Mutations in a minibinder against a Parcubacteria response regulatory domain-containing protein

The target was a response regulatory domain-containing protein from the Parcubacteria group.

Target sequence: MSRMLFSCKGCPMRTSVPRIPVIFVSGRDDIGNPSAVREQIQTATPSAVAVVKPVSQLVKFCEEAIVPDLVVFTNLNNEGVETIPIIMRLRELGIQVVVMVSSLTEKAARSIGGVHTIRKPAPWRSLIETVIRALPATA

Starting binder sequence: PRSAVERLARRNPAFRRRSEAIKRIKIRAALEELERVDREGDPELLRRFLEELKAEGFDTDPSPEMRRIFREARRRLRRRQ

Folding the sequences together gives this model.
Amino acid sequence: MSRMLFSCKGCPMRTSVPRIPVIFVSGRDDIGNPSAVREQIQTATPSAVAVVKPVSQLVKFCEEAIVPDLVVFTNLNNEGVETIPIIMRLRELGIQVVVMVSSLTEKAARSIGGVHTIRKPAPWRSLIETVIRALPATA
Amino acid sequence: PRSAVERLARRNPAFRRRSEAIKRIKIRAALEELERVDREGDPELLRRFLEELKAEGFDTDPSPEMRRIFREARRRLRRRQ
Repeated sequence: MSRMLFSCKGCPMRTSVPRIPVIFVSGRDDIGNPSAVREQIQTATPSAVAVVKPVSQLVKFCEEAIVPDLVVFTNLNNEGVETIPIIMRLRELGIQVVVMVSSLTEKAARSIGGVHTIRKPAPWRSLIETVIRALPATA
Repeated sequence: PRSAVERLARRNPAFRRRSEAIKRIKIRAALEELERVDREGDPELLRRFLEELKAEGFDTDPSPEMRRIFREARRRLRRRQ
């Protein structure tokens, strides 16, 4: 874990260095357990860096600092903000999105367009397959 | 949070309209799920559904429709306890 975070330093100013894929995981701890999701993704994609980011910080990071290759939302929860507009903006920025959905949220997530969904509860294998499919191909 | 996304939604009527339309899909799904869960008759399922509504912000949303769904779910749970 820490070796990937340190070595990644996915600084936007590193255009001359081979890029390490960056995956953000976001969601409420009490609903989606984003720390566990991050851990499973990191284990399955050791060449990438997976980190938890609060929903409220996603757009700021994407516009001003680090552009992830993929954001995984463990739920369509708000953490005090509307998640749907955030996902719409991420897709406008060309950032891939996976949303882990329930019966409450599946149709809404699919209606955003251009997002990957996986229905909860899901085996870790199914989540990882979806994440790998969503990641941009390496150049 | 006063993000760039919220500012864009205010200034771009099409973005706001689309975001609101997708929110209505979530509202409709919540109503359908409430009826399904309530038909099961299990107060614990309804309690877990109420927590999911909270997680999606139905209890505190500016939209009266989302708050009404939350209050209705809570009322049905109380009647079964």

All structures and changes in binding reported here were computed predictions, not measurements.

The first mutant had arginine in place of the binder's Leu53 and alanine in place of Gly57. Leu53, in the third helix, had rested against target Leu104, while the loop residue Gly57 had no stable contact. The mutant came out far behind the starting design in the prediction, leaving that design as the incumbent. It could not be placed reliably on the target. A charge beside the nonpolar Leu104 may have been responsible, although losing a flexible loop glycine could also have mattered.

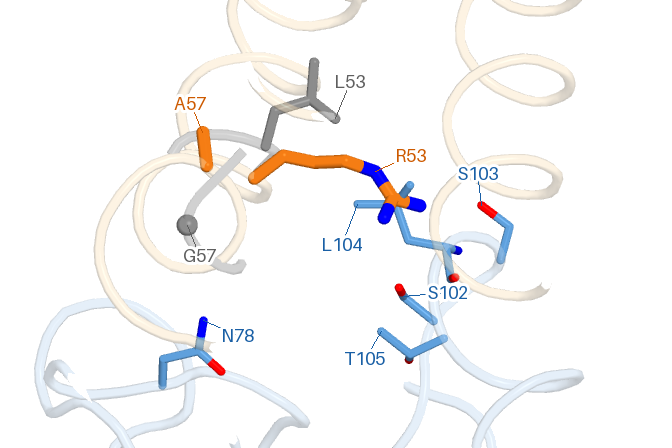
Arginine in place of Leu53 and alanine in place of Gly57, overlaid on the earlier pose near target Ser102, Leu104 and Thr105, with old side chains gray, new ones orange and target residues blue. Dashes in these pictures mark polar contacts in a single prediction; the text goes by what most predictions agree on, which may be fewer bonds.

In the binder's first helix, isoleucine was put in place of Val5 and arginine in place of Leu8. Val5 had only grazed target Val59, and Leu8 had lain against target Arg89. This mutant was a better predicted binder and became the incumbent. Ile5 packed against target Pro85 and Ile86, while Arg8 stayed against Arg89 despite their like charges. The added nonpolar contact at position 5 was a plausible source of the gain, but the mutations were not separated.

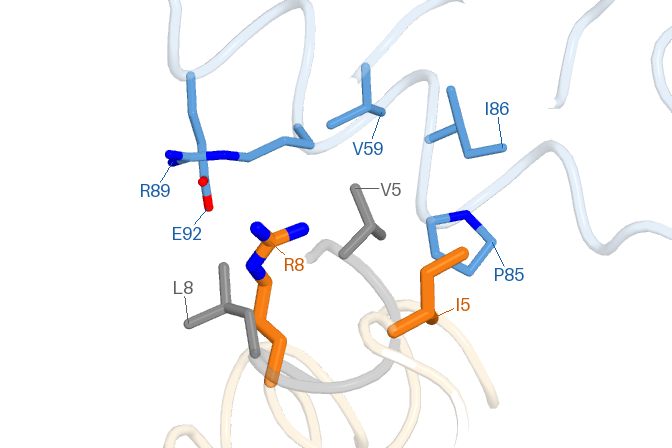
Isoleucine in place of Val5 and arginine in place of Leu8, with target Val59, Pro85, Ile86 and Arg89.

Tyrosine was next tried in place of Arg18, in the second helix. The arginine had touched target Met88 and Ile112 and hydrogen-bonded to the backbone of target Ser111 and Ile112. The prediction put the mutant far behind the incumbent. Tyr18 kept the hydrogen bonds and the Met88 contact but no longer packed against Ile112; binder Phe15 also lost target Glu92, and binder Ser19 lost Met88. A rigid ring probably fitted this site less well than arginine's flexible chain.

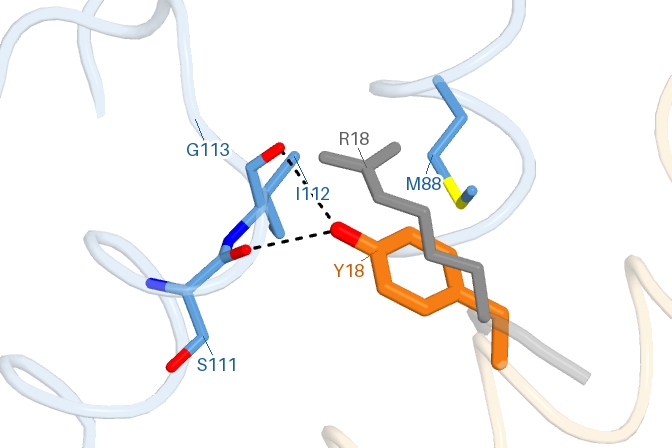
Tyrosine in place of Arg18, with target Met88, Ser111 and Ile112.

Another mutant carried arginine in place of Ala30, a second-helix residue that had just brushed target Leu104. It was a much poorer predicted binder, and no dependable binding arrangement emerged. There may have been too little room for a long, charged side chain beside Leu104.

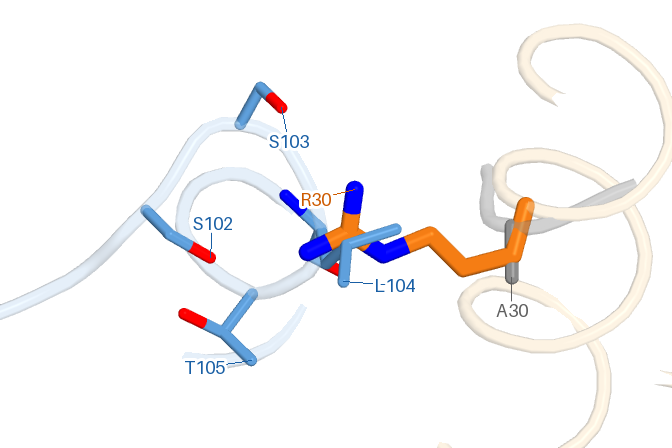
Arginine in place of Ala30, overlaid on the earlier pose near target Ser103, Leu104 and Thr105.

Glycine in place of Phe15 was combined with glutamate in place of Asp59. Phe15, in the second helix, had covered target Pro85, Met88 and Glu92, whereas the loop residue Asp59 had scarcely reached target Arg28. The pair came out behind in the prediction. Gly15 retained only a marginal contact with Met88, Glu59 had no stable partner, and contacts shifted around target Ser102 to Leu104. Loss of the aromatic ring seemed the likelier cause, and glycine also tends to destabilize helices.

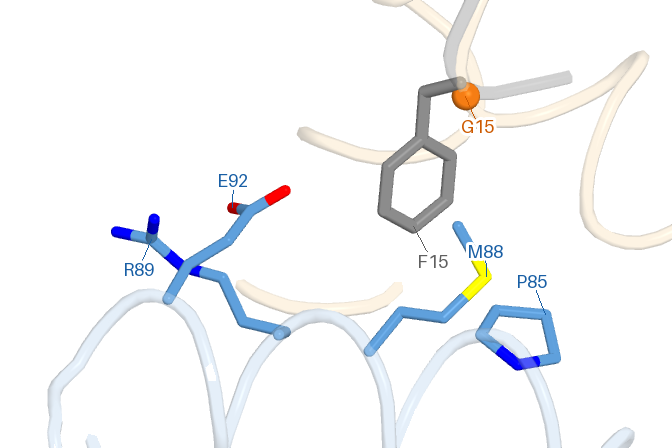
Glycine in place of Phe15, with target Pro85, Met88 and Glu92.

Tyrosine in place of Arg18 was then paired with aspartate in place of Glu33, also in the second helix. Arg18 had engaged target Met88, Ser111 and Ile112, and Glu33 had lightly touched target Ser103. In the prediction this mutant fell far behind. The binder shifted on the target, neither new residue held a contact, and binder Ile5 and Phe15 lost target Ile86 and Glu92, respectively. Tyrosine alone had already been very costly, so it may have accounted for the result.

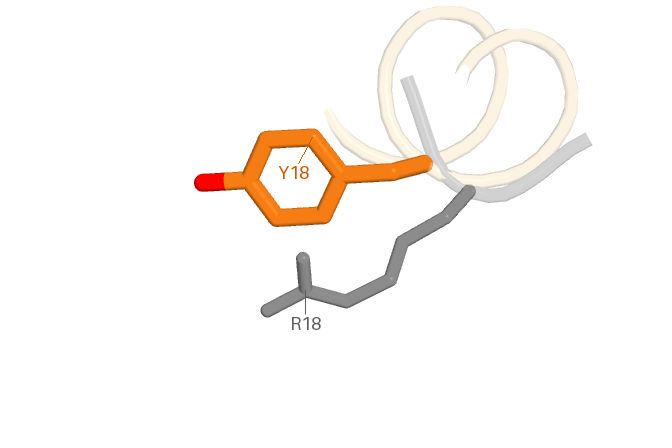
Tyrosine in place of Arg18, with the old binder overlaid on the new pose and no target residue near enough to draw.

A triple mutant had leucine in place of Ile22, glycine in place of Ile25 and aspartate in place of Thr60. From the second helix, Ile22 had contacted target Ile84, Ala108, Ser111 and Ile112, and Ile25 had contacted target Lys107 and Ala108. Thr60, in a loop, had skimmed target Glu79 and Gly80. Predicted binding was about unchanged, and the incumbent was kept. Leu22 exchanged Ala108 for target Met88, Gly25 made no lasting contact, and Asp60 hydrogen-bonded to the Gly80 backbone. Gains in the loop may have offset the lost packing, or Ile25 may have contributed little.

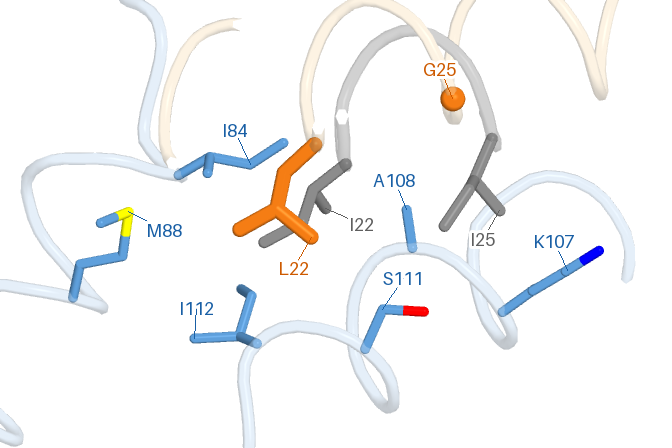
Leucine in place of Ile22 and glycine in place of Ile25, with target Ile84, Met88, Lys107, Ala108 and Ile112.

The next mutant had phenylalanine in place of Arg8 and serine in place of both Arg18 and Lys26. Arg8 had lain against target Arg89, Arg18 had held target Met88, Ser111 and Ile112, and Lys26, in the second helix, had touched target Thr105. The result was a poorer predicted binder. Phe8 still met Arg89 and Ser26 hydrogen-bonded to the backbone of target Leu104, but Ser18 hardly reached Met88 and made none of arginine's hydrogen bonds. Shortening residue 18 was the most likely cause, though it was not isolated.

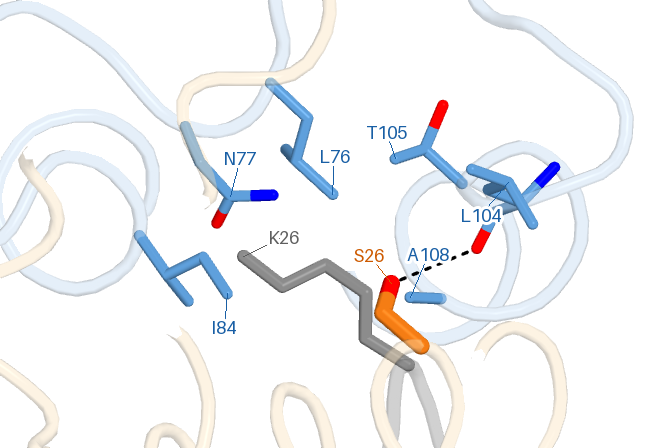
Serine in place of Lys26, with target Leu104, Thr105 and Ala108.

Glutamine was tried alone in place of Arg8, which had sat against the similarly charged target Arg89. The mutant came out about level in the prediction and was not retained. Gln8 kept the packing and formed a hydrogen bond to Arg89, while contacts elsewhere were both gained and lost. A positive charge at position 8 therefore appeared to be neither necessary nor a serious liability.

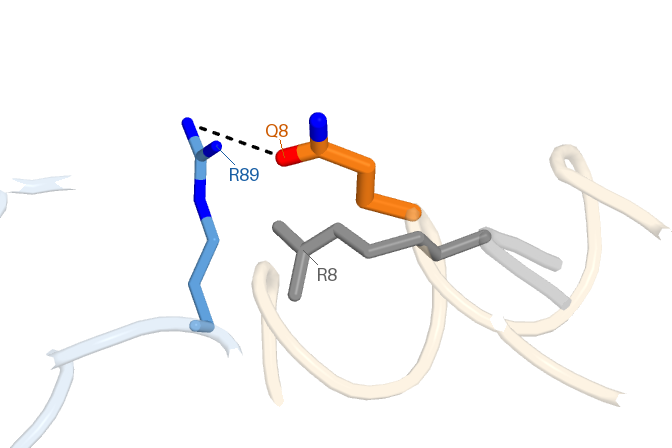
Glutamine in place of Arg8, with target Arg89.

Leucine in place of Ala9, alanine in place of Ser19 and serine in place of Ala29 were introduced together. Ala9, in the first helix, had lacked a regular partner; in the second helix, Ser19 had rested on target Met88 and Ala29 had grazed target Ser103 and Leu104. This mutant came out ahead in the prediction, and all three mutations were carried forward. Leu9 reached target Pro85, Ala19 kept the Met88 contact, and Ser29 remained peripheral. A less polar face toward Pro85 and Met88 may have helped, as may alanine's preference for helices, but no single mutation could be credited.

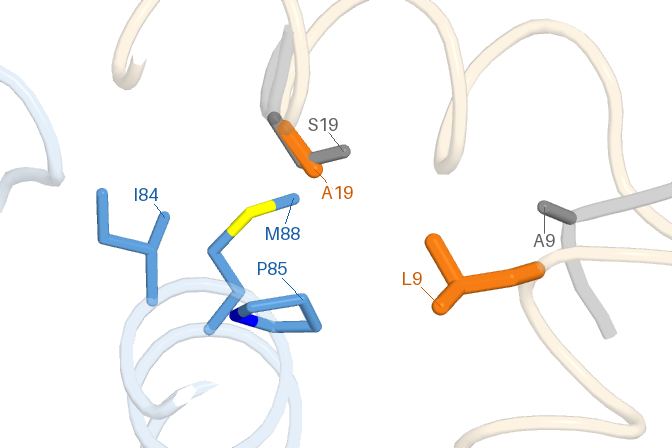
Alanine in place of Ser19 and leucine in place of Ala9, with target Ile84, Pro85 and Met88.

Glutamate was then put in place of Lys26, which in this incumbent had made only glancing contacts with target Leu76, Leu104, Thr105 and Ala108. The charge reversal gave a better predicted binder, which became the incumbent. Glu26 hydrogen-bonded to target Asn77 and packed against Ala108. Nearby, binder Lys23 gained contacts with target Asn77 and Ile84, and binder Ala19 with target Pro85. The carboxylate can accept a hydrogen bond from an asparagine amide, which lysine's side chain cannot, and this probably helped seat the second helix.

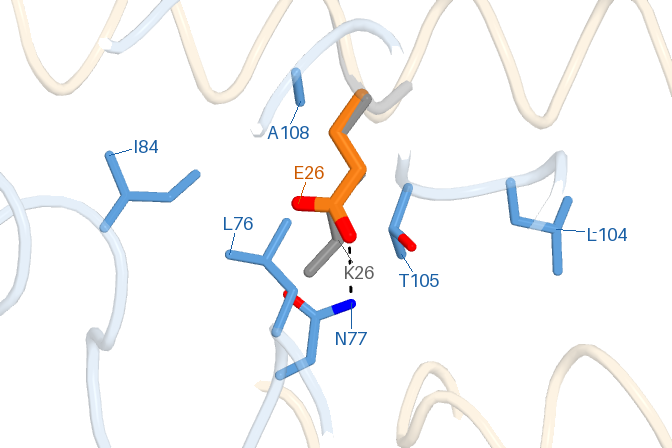
Glutamate in place of Lys26, with target Leu76, Asn77, Ile84 and Ala108.

The third helix received methionine in place of Glu52, alanine in place of Leu53 and aspartate in place of Glu56. All three had touched target Leu104; Glu56 had also hydrogen-bonded to target Ser102 and, through its backbone, Asn77, packed against Thr105 and formed a salt bridge with Lys120. The prediction scarcely distinguished the mutant from the incumbent, which stayed. Met52 lay against Ser102 and Leu104, Ala53 nearly lost contact, and Asp56 kept Ser102 and Thr105 without the salt bridge. Unless new contacts compensated, neither that bridge nor the bulk of Leu53 was essential, suggesting that the earlier arginine mutant had suffered from more than the absence of leucine.

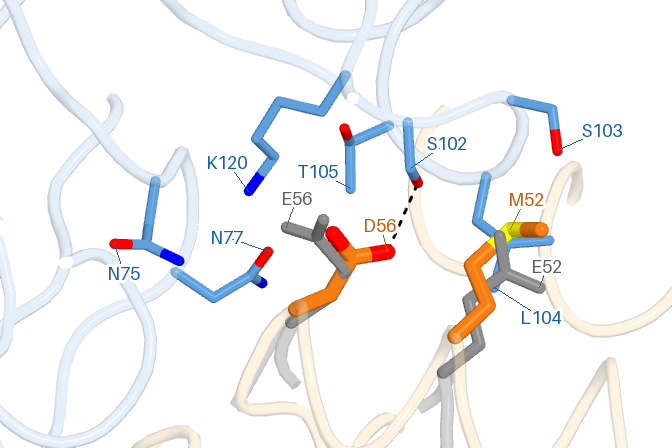
Aspartate in place of Glu56 and methionine in place of Glu52, with target Ser102, Leu104, Thr105 and Lys120.

Threonine was tested in place of Lys23, a second-helix residue that had hydrogen-bonded to target Asn77 and leaned on target Ile84. The mutant was a comparable predicted binder and was not adopted. Thr23 only brushed Ile84, while binder Asp61 picked up a hydrogen bond to Asn77. The lysine's contacts thus seemed dispensable or replaceable.

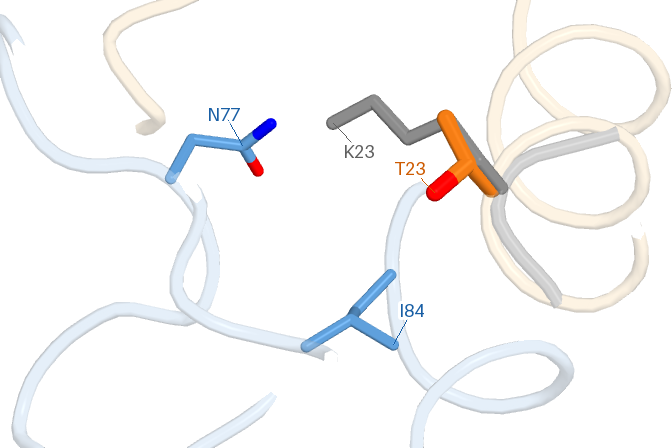
Threonine in place of Lys23, with target Asn77 and Ile84.

Methionine in place of Phe15 was combined with two loop mutations, leucine in place of Phe58 and asparagine in place of Thr60. On the target, Phe15 had covered Pro85, Met88 and Glu92, Phe58 had touched Leu104, and Thr60 had met Glu79 and hydrogen-bonded to Arg28. This combination came out behind in the prediction. Met15 exchanged Glu92 for target Arg89, Leu58 touched target Asn77 and Leu104, and Asn60 hydrogen-bonded to Glu79. Binder Arg8 traded its salt bridge with Glu92 for one with target Glu63, and binder Ala19 lost Met88. Either aromatic ring may have fitted better than its replacement, but the contacts did not single out a cause.

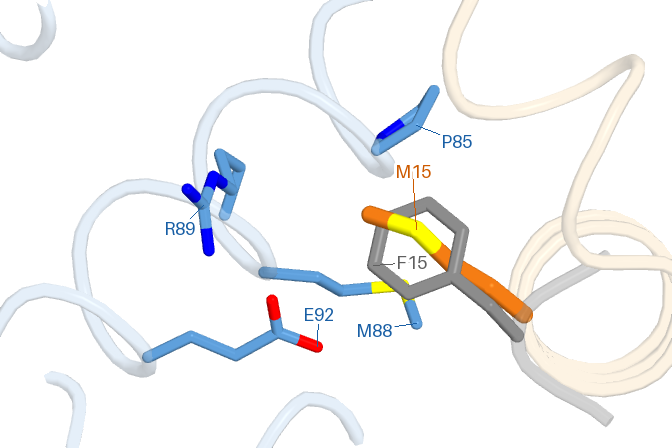
Methionine in place of Phe15, with target Pro85, Met88, Arg89 and Glu92.

Another mutant had methionine in place of Ile25, which had contacted target Lys107 and Ala108, and asparagine in place of Phe58, which had contacted target Leu104. It was a poorer predicted binder than the incumbent. Met25 kept its predecessor's partners and added target Ser111, whereas Asn58 held no contact and binder Glu56 also lost its packing against Leu104. The small polar residue at position 58 was therefore the more probable cause.

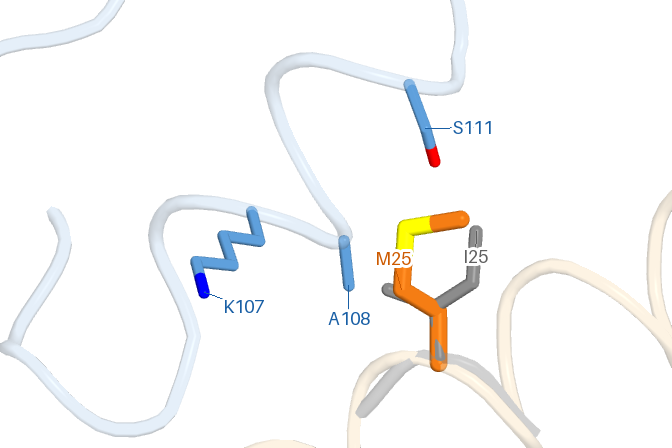
Methionine in place of Ile25, with target Lys107, Ala108 and Ser111.

Valine was put in place of Glu26, which had hydrogen-bonded to target Asn77 and rested on target Ala108. The prediction placed this mutant behind the incumbent. Val26 made only loose contacts, and binder Lys23 and Glu56 lost their own hydrogen bonds to Asn77. This supported the inference that the position benefited from glutamate's reach and ability to accept a hydrogen bond.

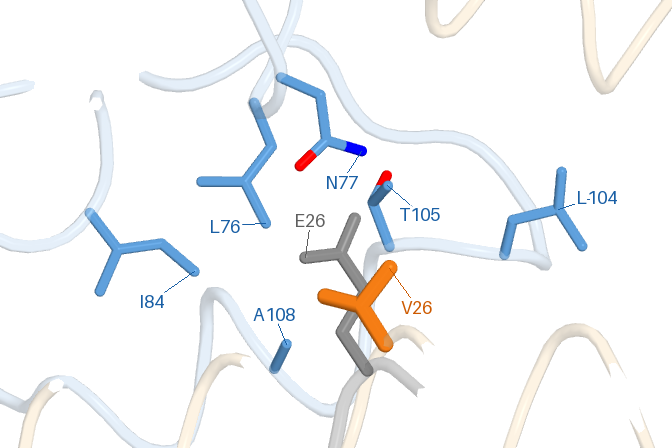
Valine in place of Glu26, with target Leu76, Asn77, Ile84 and Ala108.

Glutamine was tried in place of Leu9, which had packed against target Pro85. Predicted binding hardly moved, and the incumbent was kept. Gln9 only skimmed Pro85, so the leucine's packing appeared to matter little, and the earlier gain may have owed more to the accompanying Ala19 or Ser29.

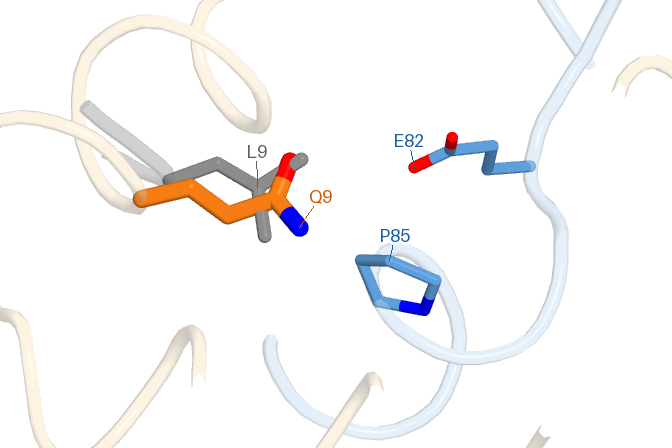
Glutamine in place of Leu9, with target Glu82 and Pro85.

The best design overall was the incumbent carrying Ile5, Arg8, Leu9, Ala19, Glu26 and Ser29. It came out far ahead of the starting design in the prediction, and its interface was modelled with confidence.

Final binder sequence: PRSAIERRLRRNPAFRRRAEAIKRIEIRSALEELERVDREGDPELLRRFLEELKAEGFDTDPSPEMRRIFREARRRLRRRQ

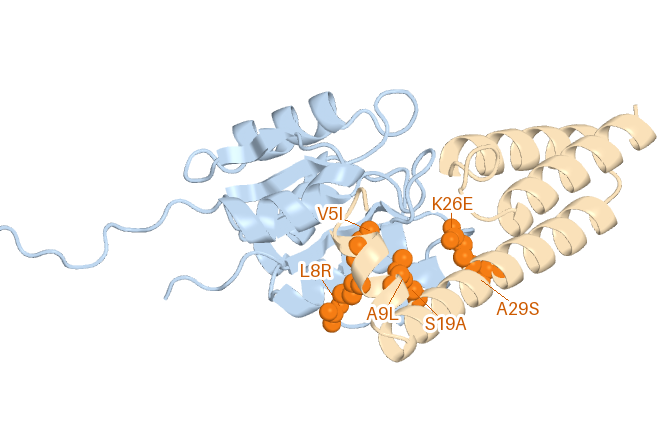
The whole final complex, with the target pale blue, the binder pale orange and the side chains that differ from the start as orange spheres.

The predictions favored a binder that covered the target's nonpolar patch at Ile84, Pro85, Ile86 and Met88, with isoleucine at binder position 5, phenylalanine at 15, a small residue at 19 and a branched aliphatic residue at 22. Single mutations gave the clearest support to two long, charged binder residues: Arg18, beside target Met88 and the Ser111 backbone, and Glu26, hydrogen-bonded to target Asn77. Evidence from combined mutations was less direct but favored a large nonpolar residue at binder position 58 against target Leu104, and either acidic residue at 56 reached target Ser102. Binder positions 8, 9, 23 and 25 tolerated substitution in at least one mutant each.

The predictions disfavored tyrosine at binder position 18, valine at 26 and arginine at 30. With less certainty, because other mutations accompanied them, they also argued against serine at 18, arginine at 53 and removal of the aromatic rings at 15 and 58.